# Side-chain changes in a minibinder against an integron cassette protein

The target was a putative integron gene cassette protein from bacteria.

Target sequence: MESTVKKHINLHVAGASSGQTQPVEVEEVGPDLYRVLFSPGLVEGTAAGDLIRITDVSSGSFEVIEHGGNVSVKWAADSPVGHSLAKADDLLTRLGSRRDGAIAEAAVWTIPVSVGFHAIETQMAQVVALIPGSQWWYGNVYDHAGKPLNWW

Starting binder, a helical minibinder of 67 residues: MSERDREIVEEARAAAREAWRYIAAGEEPPPPEVREAVERALRRLEENGIEDPVLRLMLSAALRRLR

Structure prediction before any mutation:
Amino acid sequence: MESTVKKHINLHVAGASSGQTQPVEVEEVGPDLYRVLFSPGLVEGTAAGDLIRITDVSSGSFEVIEHGGNVSVKWAADSPVGHSLAKADDLLTRLGSRRDGAIAEAAVWTIPVSVGFHAIETQMAQVVALIPGSQWWYGNVYDHAGKPLNWW
Amino acid sequence: MSERDREIVEEARAAAREAWRYIAAGEEPPPPEVREAVERALRRLEENGIEDPVLRLMLSAALRRLR
């Protein structure tokens, strides 16, 4: 019987020089096949619930085989966000959000796509207002050319 | 972090703020200088070995949204 154990795999950090990776917590479901457990903050193109396949272990390249029904929503600033994290969480609670990660300057939430983009965008406008100059974006809605992926 | 590194980081932050201002407004395409500044900022961060993955992500996410 194959064990499904939580583990970390290294995935490619998008938009950076080649070779940078972030550990991402997953459940292994087959050879090179993993379920993403929490939306990564520095990896673009996937969110919690997705089924992914590793295509190059050394670079951490992957493809999404099956979308898990969530969008990842990211927030970043030029300064620490920690003093406003609880308020940001509160603003997003009504969307069924779960915060999946935070570092000093950034945070990521997982939100069901069924909530709708308008509702998410309305609340994220309020989140960025907590820290002037901060920004937000979706991690898994647009491809590299800025076109909607339309998996929802 | 050296003074040169700080200057590169501050230039990159300025490029990100300007790009995201246009993206947030959504009313018209930014001047090409805005996209060029983001591309230059990413290149300079890499060339100088500056490890700031959040800033790099903000810049790269902006490139996906700029037309």
């Amino acid at each position: 019987m194959e064990s499904t154990v939580k583990k970390h795999i290294n995935l490619h950090v998008a938009g950076a020089s080649s070779g940078q990776t972030q550990p991402v917590e997953v459940e292994e479901v087959g050879p090179d096949l993993y379920r993403v457990l929490f939306s990564p903050g520095l990896v673009e193109g996937t969110a919690a619930g997705d089924l992914i396949r590793i295509t190059d272990v050394s670079s951490g390249s992957f493809e999404v085989i099956e979308h898990g029904g969530n969008v990842s929503v990211k927030w970043a600033a030029d300064s620490p966000v920690g003093h406003s994290l609880a308020k940001a969480d509160d603003l997003l609670t009504r969307l069924g959000s779960r915060r999946d990660g935070a570092i000093a300057e950034a945070a990521v939430w997982t939100i069901p796509v069924s909530v709708g983009f308008h509702a998410i965008e309305t609340q994220m406008a309020q989140v960025v207002a907590l820290i002037p100059g901060s920004q937000w974006w979706y991690g898994n809605v647009y491809d590299h050319a800025g076109k909607p992926l339309n998996w929802w | 972090m050296s003074e040169r590194d700080r200057e590169i980081v501050e230039e990159a932050r300025a490029a990100a703020r300007e790009a995201w201002r246009y993206i947030a407004a959504g009313e018209e395409p930014p001047p090409p200088e805005v996209r060029e500044a983001v591309e230059r900022a990413l290149r300079r961060l890499e060339e100088n070995g500056i490890e700031d993955p959040v800033l790099r992500l903000m810049l790269s996410a902006a490139l996906r949204r700029l037309r």

Every structure and effect described here came from computational prediction rather than measurement.

The site combined target strands, bearing A76, A106, Q135 and W137, with loops around G15, L42, D78 and H144. The binder's third helix supplied most of the contacts, setting L57, M58 and A61 against target W137, while its first helix reached target D78 through R13 and R17. Each round began from the best design so far.

## The two contacting helices

Round 1 tested R64I in the third helix, where the arginine formed a salt bridge with target E44 and met D143, H144 and G146. The change was predicted to improve binding and was kept. Isoleucine only grazed the target loop from Y142 to G146, and binder R13 lost its salt bridge, so the contacts did not explain the gain.

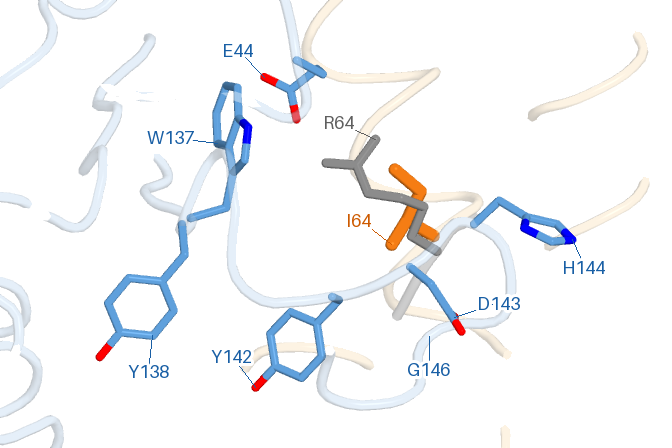
R64I near target E44, Y142 and H144, with the old side chain gray, the new one orange and target residues blue. The close-ups each come from a single predicted structure, whose polar contacts are dashed; the text follows the consensus of the predictions, so the two can differ.

In round 2, R56Y replaced a third-helix arginine that hydrogen-bonded to target Q20. The variant was predicted to bind far worse and was dropped. Tyrosine lay against target A14 and G15, while binder M58 and R65 lost contact with target Q135 and Y142, respectively, suggesting that the helix sat less well in this background.

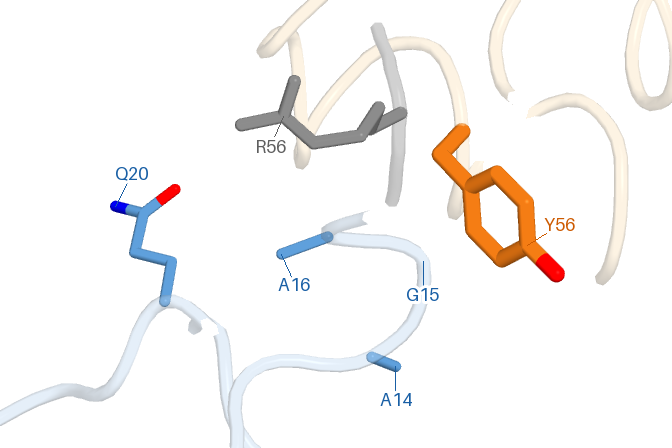
R56Y beside target A14, G15, A16 and Q20.

Round 3 introduced W20L in the first helix, where tryptophan rested on target Q135 and W137. The calculation disfavored it, and W20 stayed. Leucine touched target G133 instead; despite new hydrogen bonds elsewhere, it probably could not replace the broad surface of the indole ring.

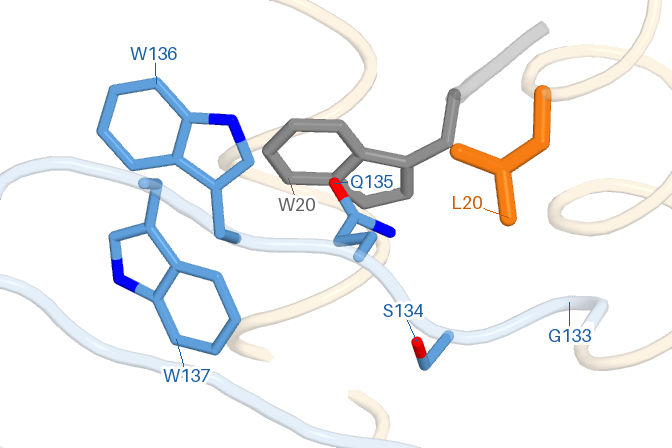
W20L with target G133, Q135 and W137.

Round 4 combined M58R+I64R, replacing a methionine that contacted target A76, Q135 and W137 and the isoleucine that skimmed the H144 loop. The pair outperformed the best design so far in silico and was carried forward. R58 still lay against target A76 and W137, and added a salt bridge to D78 and a hydrogen bond to Q135, while R64 regained target E44. Arginine plausibly suited position 58 by offering both a nonpolar stem and a charged tip, although neither change was isolated.

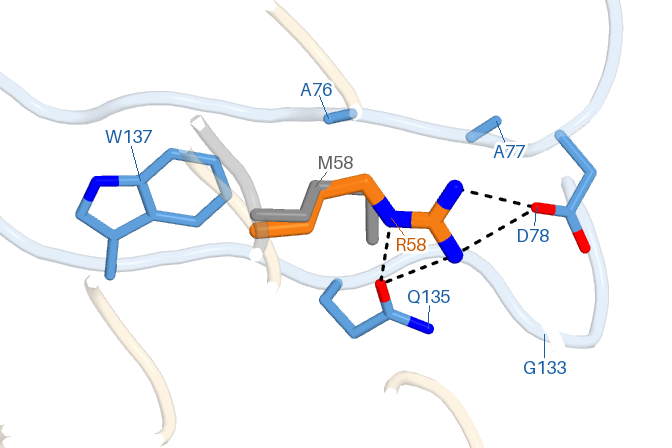
M58R among target A76, D78, Q135 and W137.

## The binder's C-terminal end

Round 5 made R67F at the terminal residue, which leaned on target A145. This was predicted to impair binding severely and was discarded. Phenylalanine found no stable partner, and the binder shifted, breaking the salt bridge between its R17 and target D78. A rigid ring may have fitted this edge less well than a flexible chain.

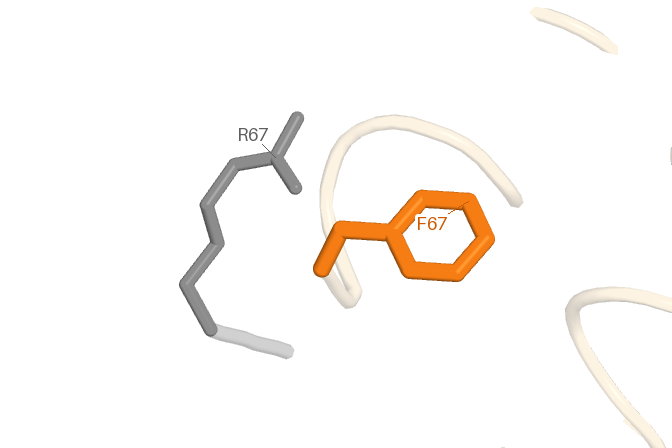
R67F, with the old binder laid onto the new pose and no target residue near enough to draw.

In round 6, R65F+R67L replaced arginines touching target Y142 and A145, respectively. The pair was strongly disfavored by the calculation and was not kept. The binder could not be placed reliably, leaving no contacts to interpret and no way to separate the two changes.

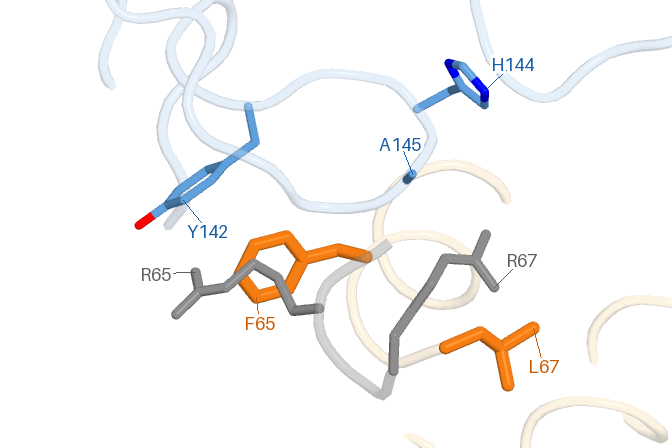
R65F+R67L laid onto the earlier design's pose, near target Y142, H144 and A145.

## The body of the third helix

Round 7 tested R56Y+A62L; R56 hydrogen-bonded to target Q20, whereas A62 had no consistent target contact. The variant was predicted to bind better and became the best design so far. Y56 again met target A14 and G15, and L62 reached Q135. Binder W20 moved from target W137 to W136, and binder E51 gained a hydrogen bond to S17. Since R56Y alone had fared badly, its effect apparently depended on, or was outweighed by, L62 or the changes of round 4.

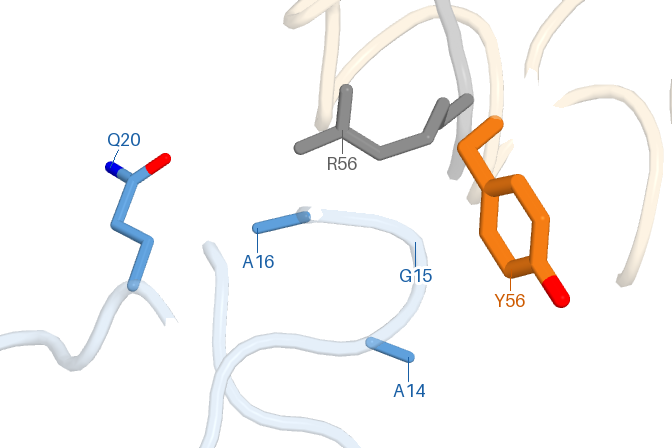
R56Y alongside target A14, G15 and Q20.

With R58D, round 8 reversed the charge of the residue that paired with target D78 and contacted A76, Q135 and W137. It was predicted to be highly deleterious, and R58 remained. No dependable pose emerged, but a short acidic side chain would be expected to repel D78 and cover less of W137.

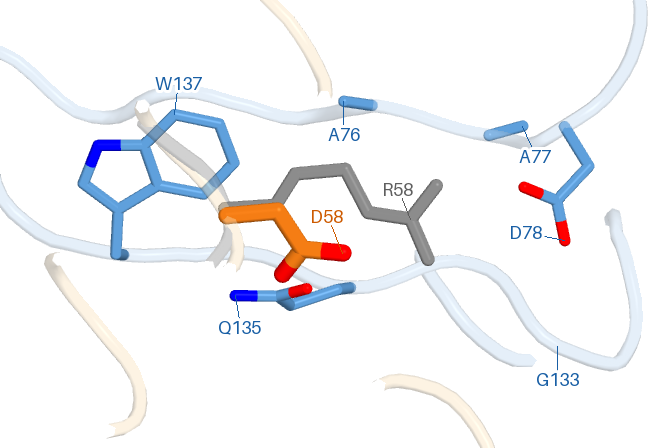
R58D laid onto the earlier design's pose, by target A76, D78 and W137.

Round 9 applied P53A+Y56N, where proline touched target L42 and tyrosine covered A14 and G15. The pair was predicted to be neutral and was not adopted. Alanine still met L42, and asparagine hydrogen-bonded to the G15 backbone, perhaps compensating for the missing ring.

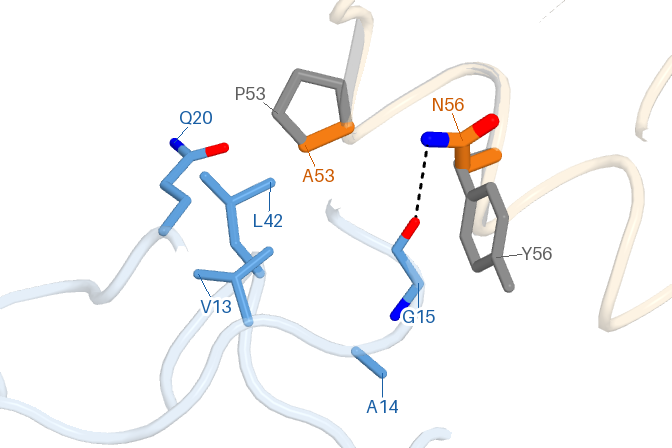
P53A+Y56N near target A14, G15 and L42.

In round 10, I8V+R58I altered a first-helix residue without lasting target contact and the arginine bridging to target D78. The variant greatly underperformed in silico and was set aside. V8 likewise stayed clear of the target, while I58 retained A76 and W137 but lost D78 and Q135. Those losses were the likelier cause, though an effect of I8V could not be excluded.

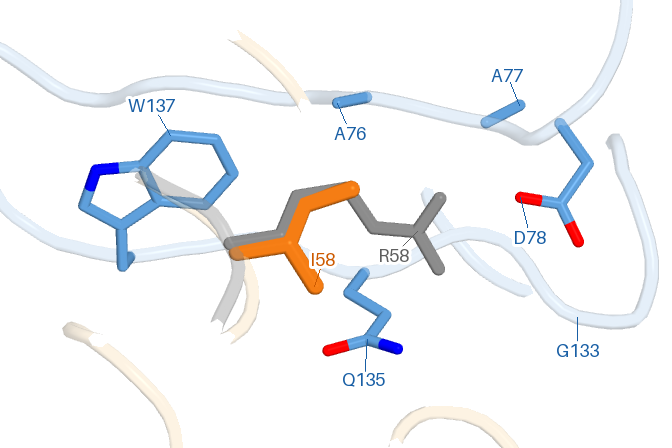
R58I with target A76, D78, Q135 and W137.

## Contacts with the target's loops

Round 11 tested E51A in a binder loop, removing a carboxylate that hydrogen-bonded to target S17 and the backbone of S17 and S18. Predicted binding hardly changed, and E51 stayed. Alanine made no persistent contact, suggesting that these bonds offered little advantage over bonds to water.

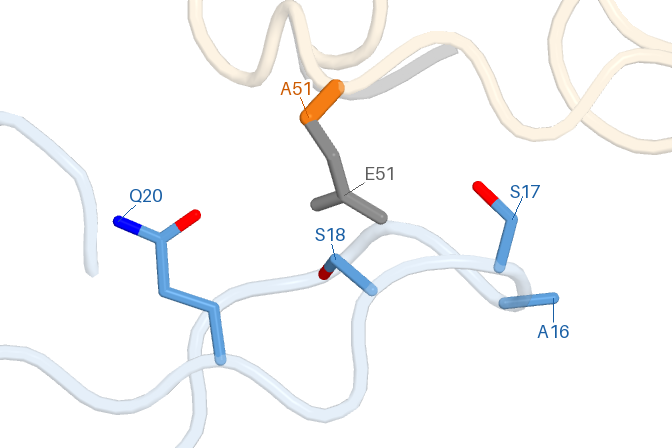
E51A beside target S17 and S18.

L57I, in round 12, moved the branch point of a side chain lodged among target L42, E44 and W137. The calculation showed no clear preference, so leucine was retained. Isoleucine met the same residues, presumably because its size and hydrophobicity were similar.

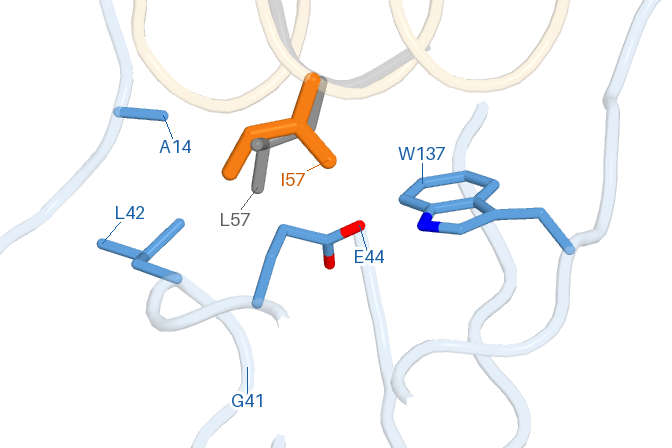
L57I among target L42, E44 and W137.

Round 13 made R67M at the terminal arginine next to target A145. It was predicted to be neutral and was not carried forward. Methionine preserved the contact that phenylalanine had lost, implying that flexibility mattered more here than charge.

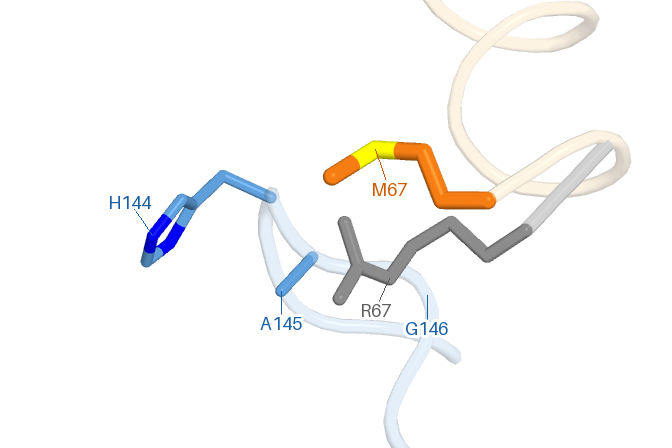
R67M near target H144, A145 and G146.

Round 14 joined R17L+P53E; the arginine paired with target D78 and touched G133, and the proline met L42. The variant performed comparably in silico and was not kept. L17 held only G133, while E53 contacted V13 and L42. The lost salt bridge may have been dispensable because binder R13 and R58 also engaged D78.

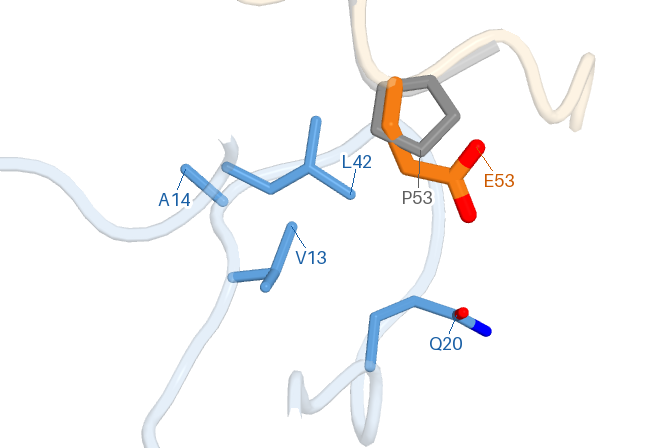
P53E next to target V13 and L42.

## The target's strands and their margins

In round 15, L62F enlarged the residue resting on target Q135. Binding was predicted to be far worse, and leucine stayed. Phenylalanine held no stable target contact, and binder W20 and R17 lost target W136 and G133, respectively. The bulkier ring may have disturbed the seating of the first helix.

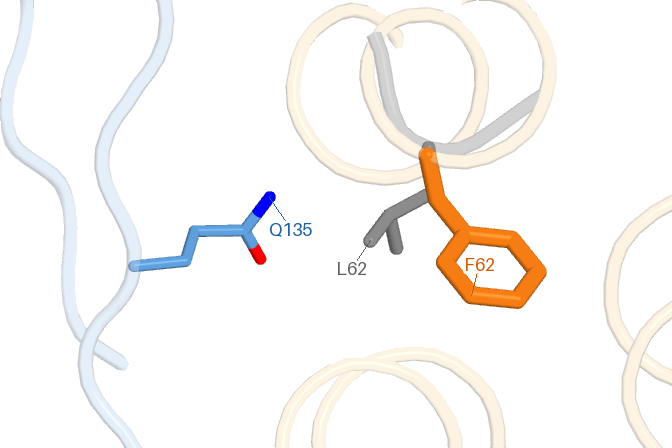
L62F beside target Q135.

Round 16 tried R17N+L57M, at the arginine contacting target D78 and G133 and the leucine among L42, E44 and W137. The pair was predicted to be neutral and was passed over. N17 hydrogen-bonded to D78, and M57 added A14 to leucine's partners, again suggesting that position 57 accepted several nonpolar shapes.

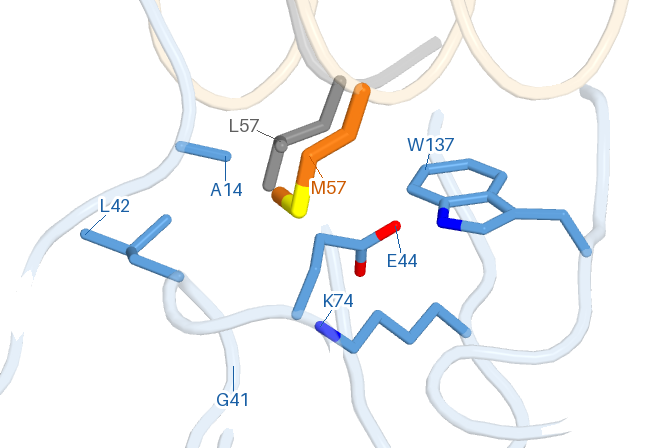
L57M with target A14, L42, E44 and W137.

In round 17, V54L+Y56L replaced the valine on target A106 and the tyrosine on A14 and G15. The calculation neither favored nor disfavored the pair, which was not retained. L54 also reached target A76 and E105, and binder R13 formed a salt bridge with E105, but L56 merely brushed G15 and A16. Gains and losses may have cancelled.

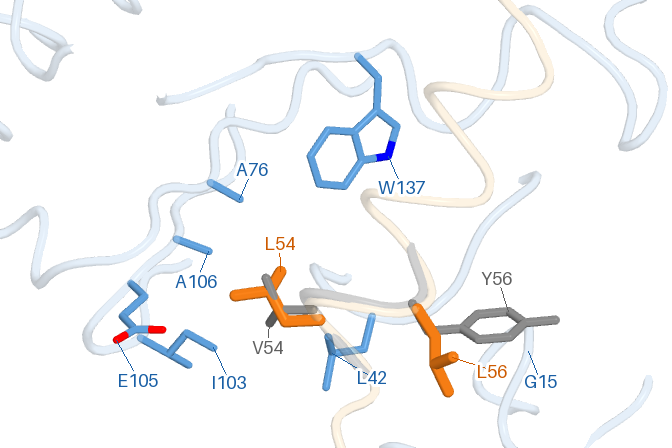
V54L+Y56L near target G15, A76, E105 and A106.

Round 18 tested E51L+Y56V, changing the glutamate bonded to target S17 and S18 and the tyrosine over A14 and G15. The variant was predicted to bind about equally well and was not adopted. L51 scarcely reached S18, and V56 lay against G15. New contacts from binder E46 to target S17 and binder L57 to target A14 possibly made up the difference.

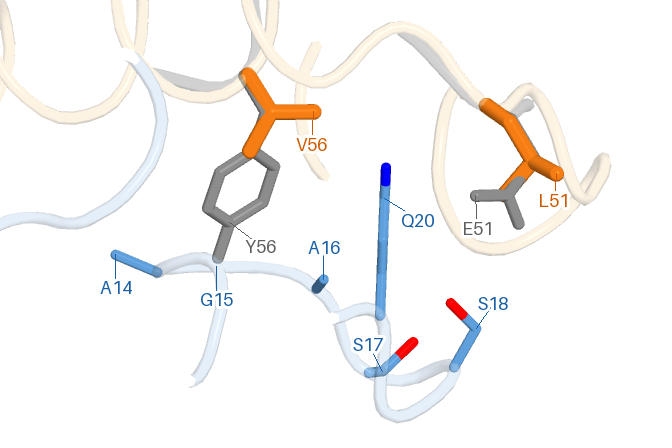
E51L+Y56V by target A14, G15, S17 and S18.

## The interface as a whole

The overall best design came from round 7 and carried R56Y+M58R+A62L, with position 64 back at its original arginine. It was predicted to bind far better than the starting design, and its interface was modelled with confidence.

Final sequence: MSERDREIVEEARAAAREAWRYIAAGEEPPPPEVREAVERALRRLEENGIEDPVLYLRLSALLRRLR

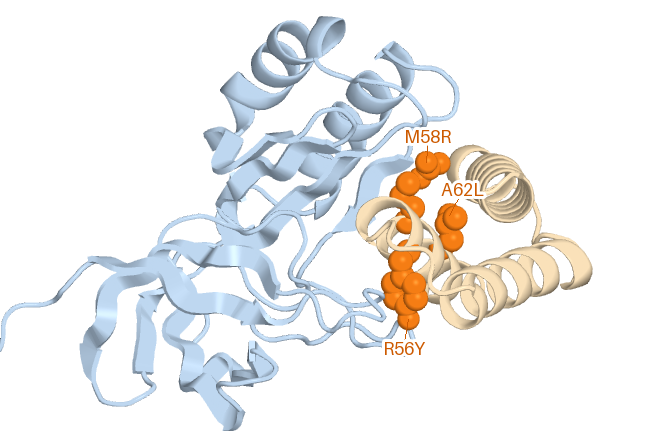
The final complex, with the target pale blue, the binder pale orange and side chains that differ from the start as orange spheres.

The predictions favored a binder that covered target W137 with nonpolar atoms and met the nearby acids with positive charge. Arginine at binder position 58 did both, reaching target D78 and Q135. Around it, the preferred design had tryptophan at 20, leucine at 62 and a medium-sized nonpolar residue at 57. Binder R64 paired with target E44, although that bridge was not shown to be necessary. Binder positions 17, 51, 53 and 54 tolerated the substitutions tried, as did 56 once R58 and L62 were present, and 67 accepted flexible arginine or methionine. The calculations argued against aspartate and probably isoleucine at 58, leucine at 20, phenylalanine at 62 or 67, the pair R65F+R67L, and tyrosine at 56 without the accompanying changes.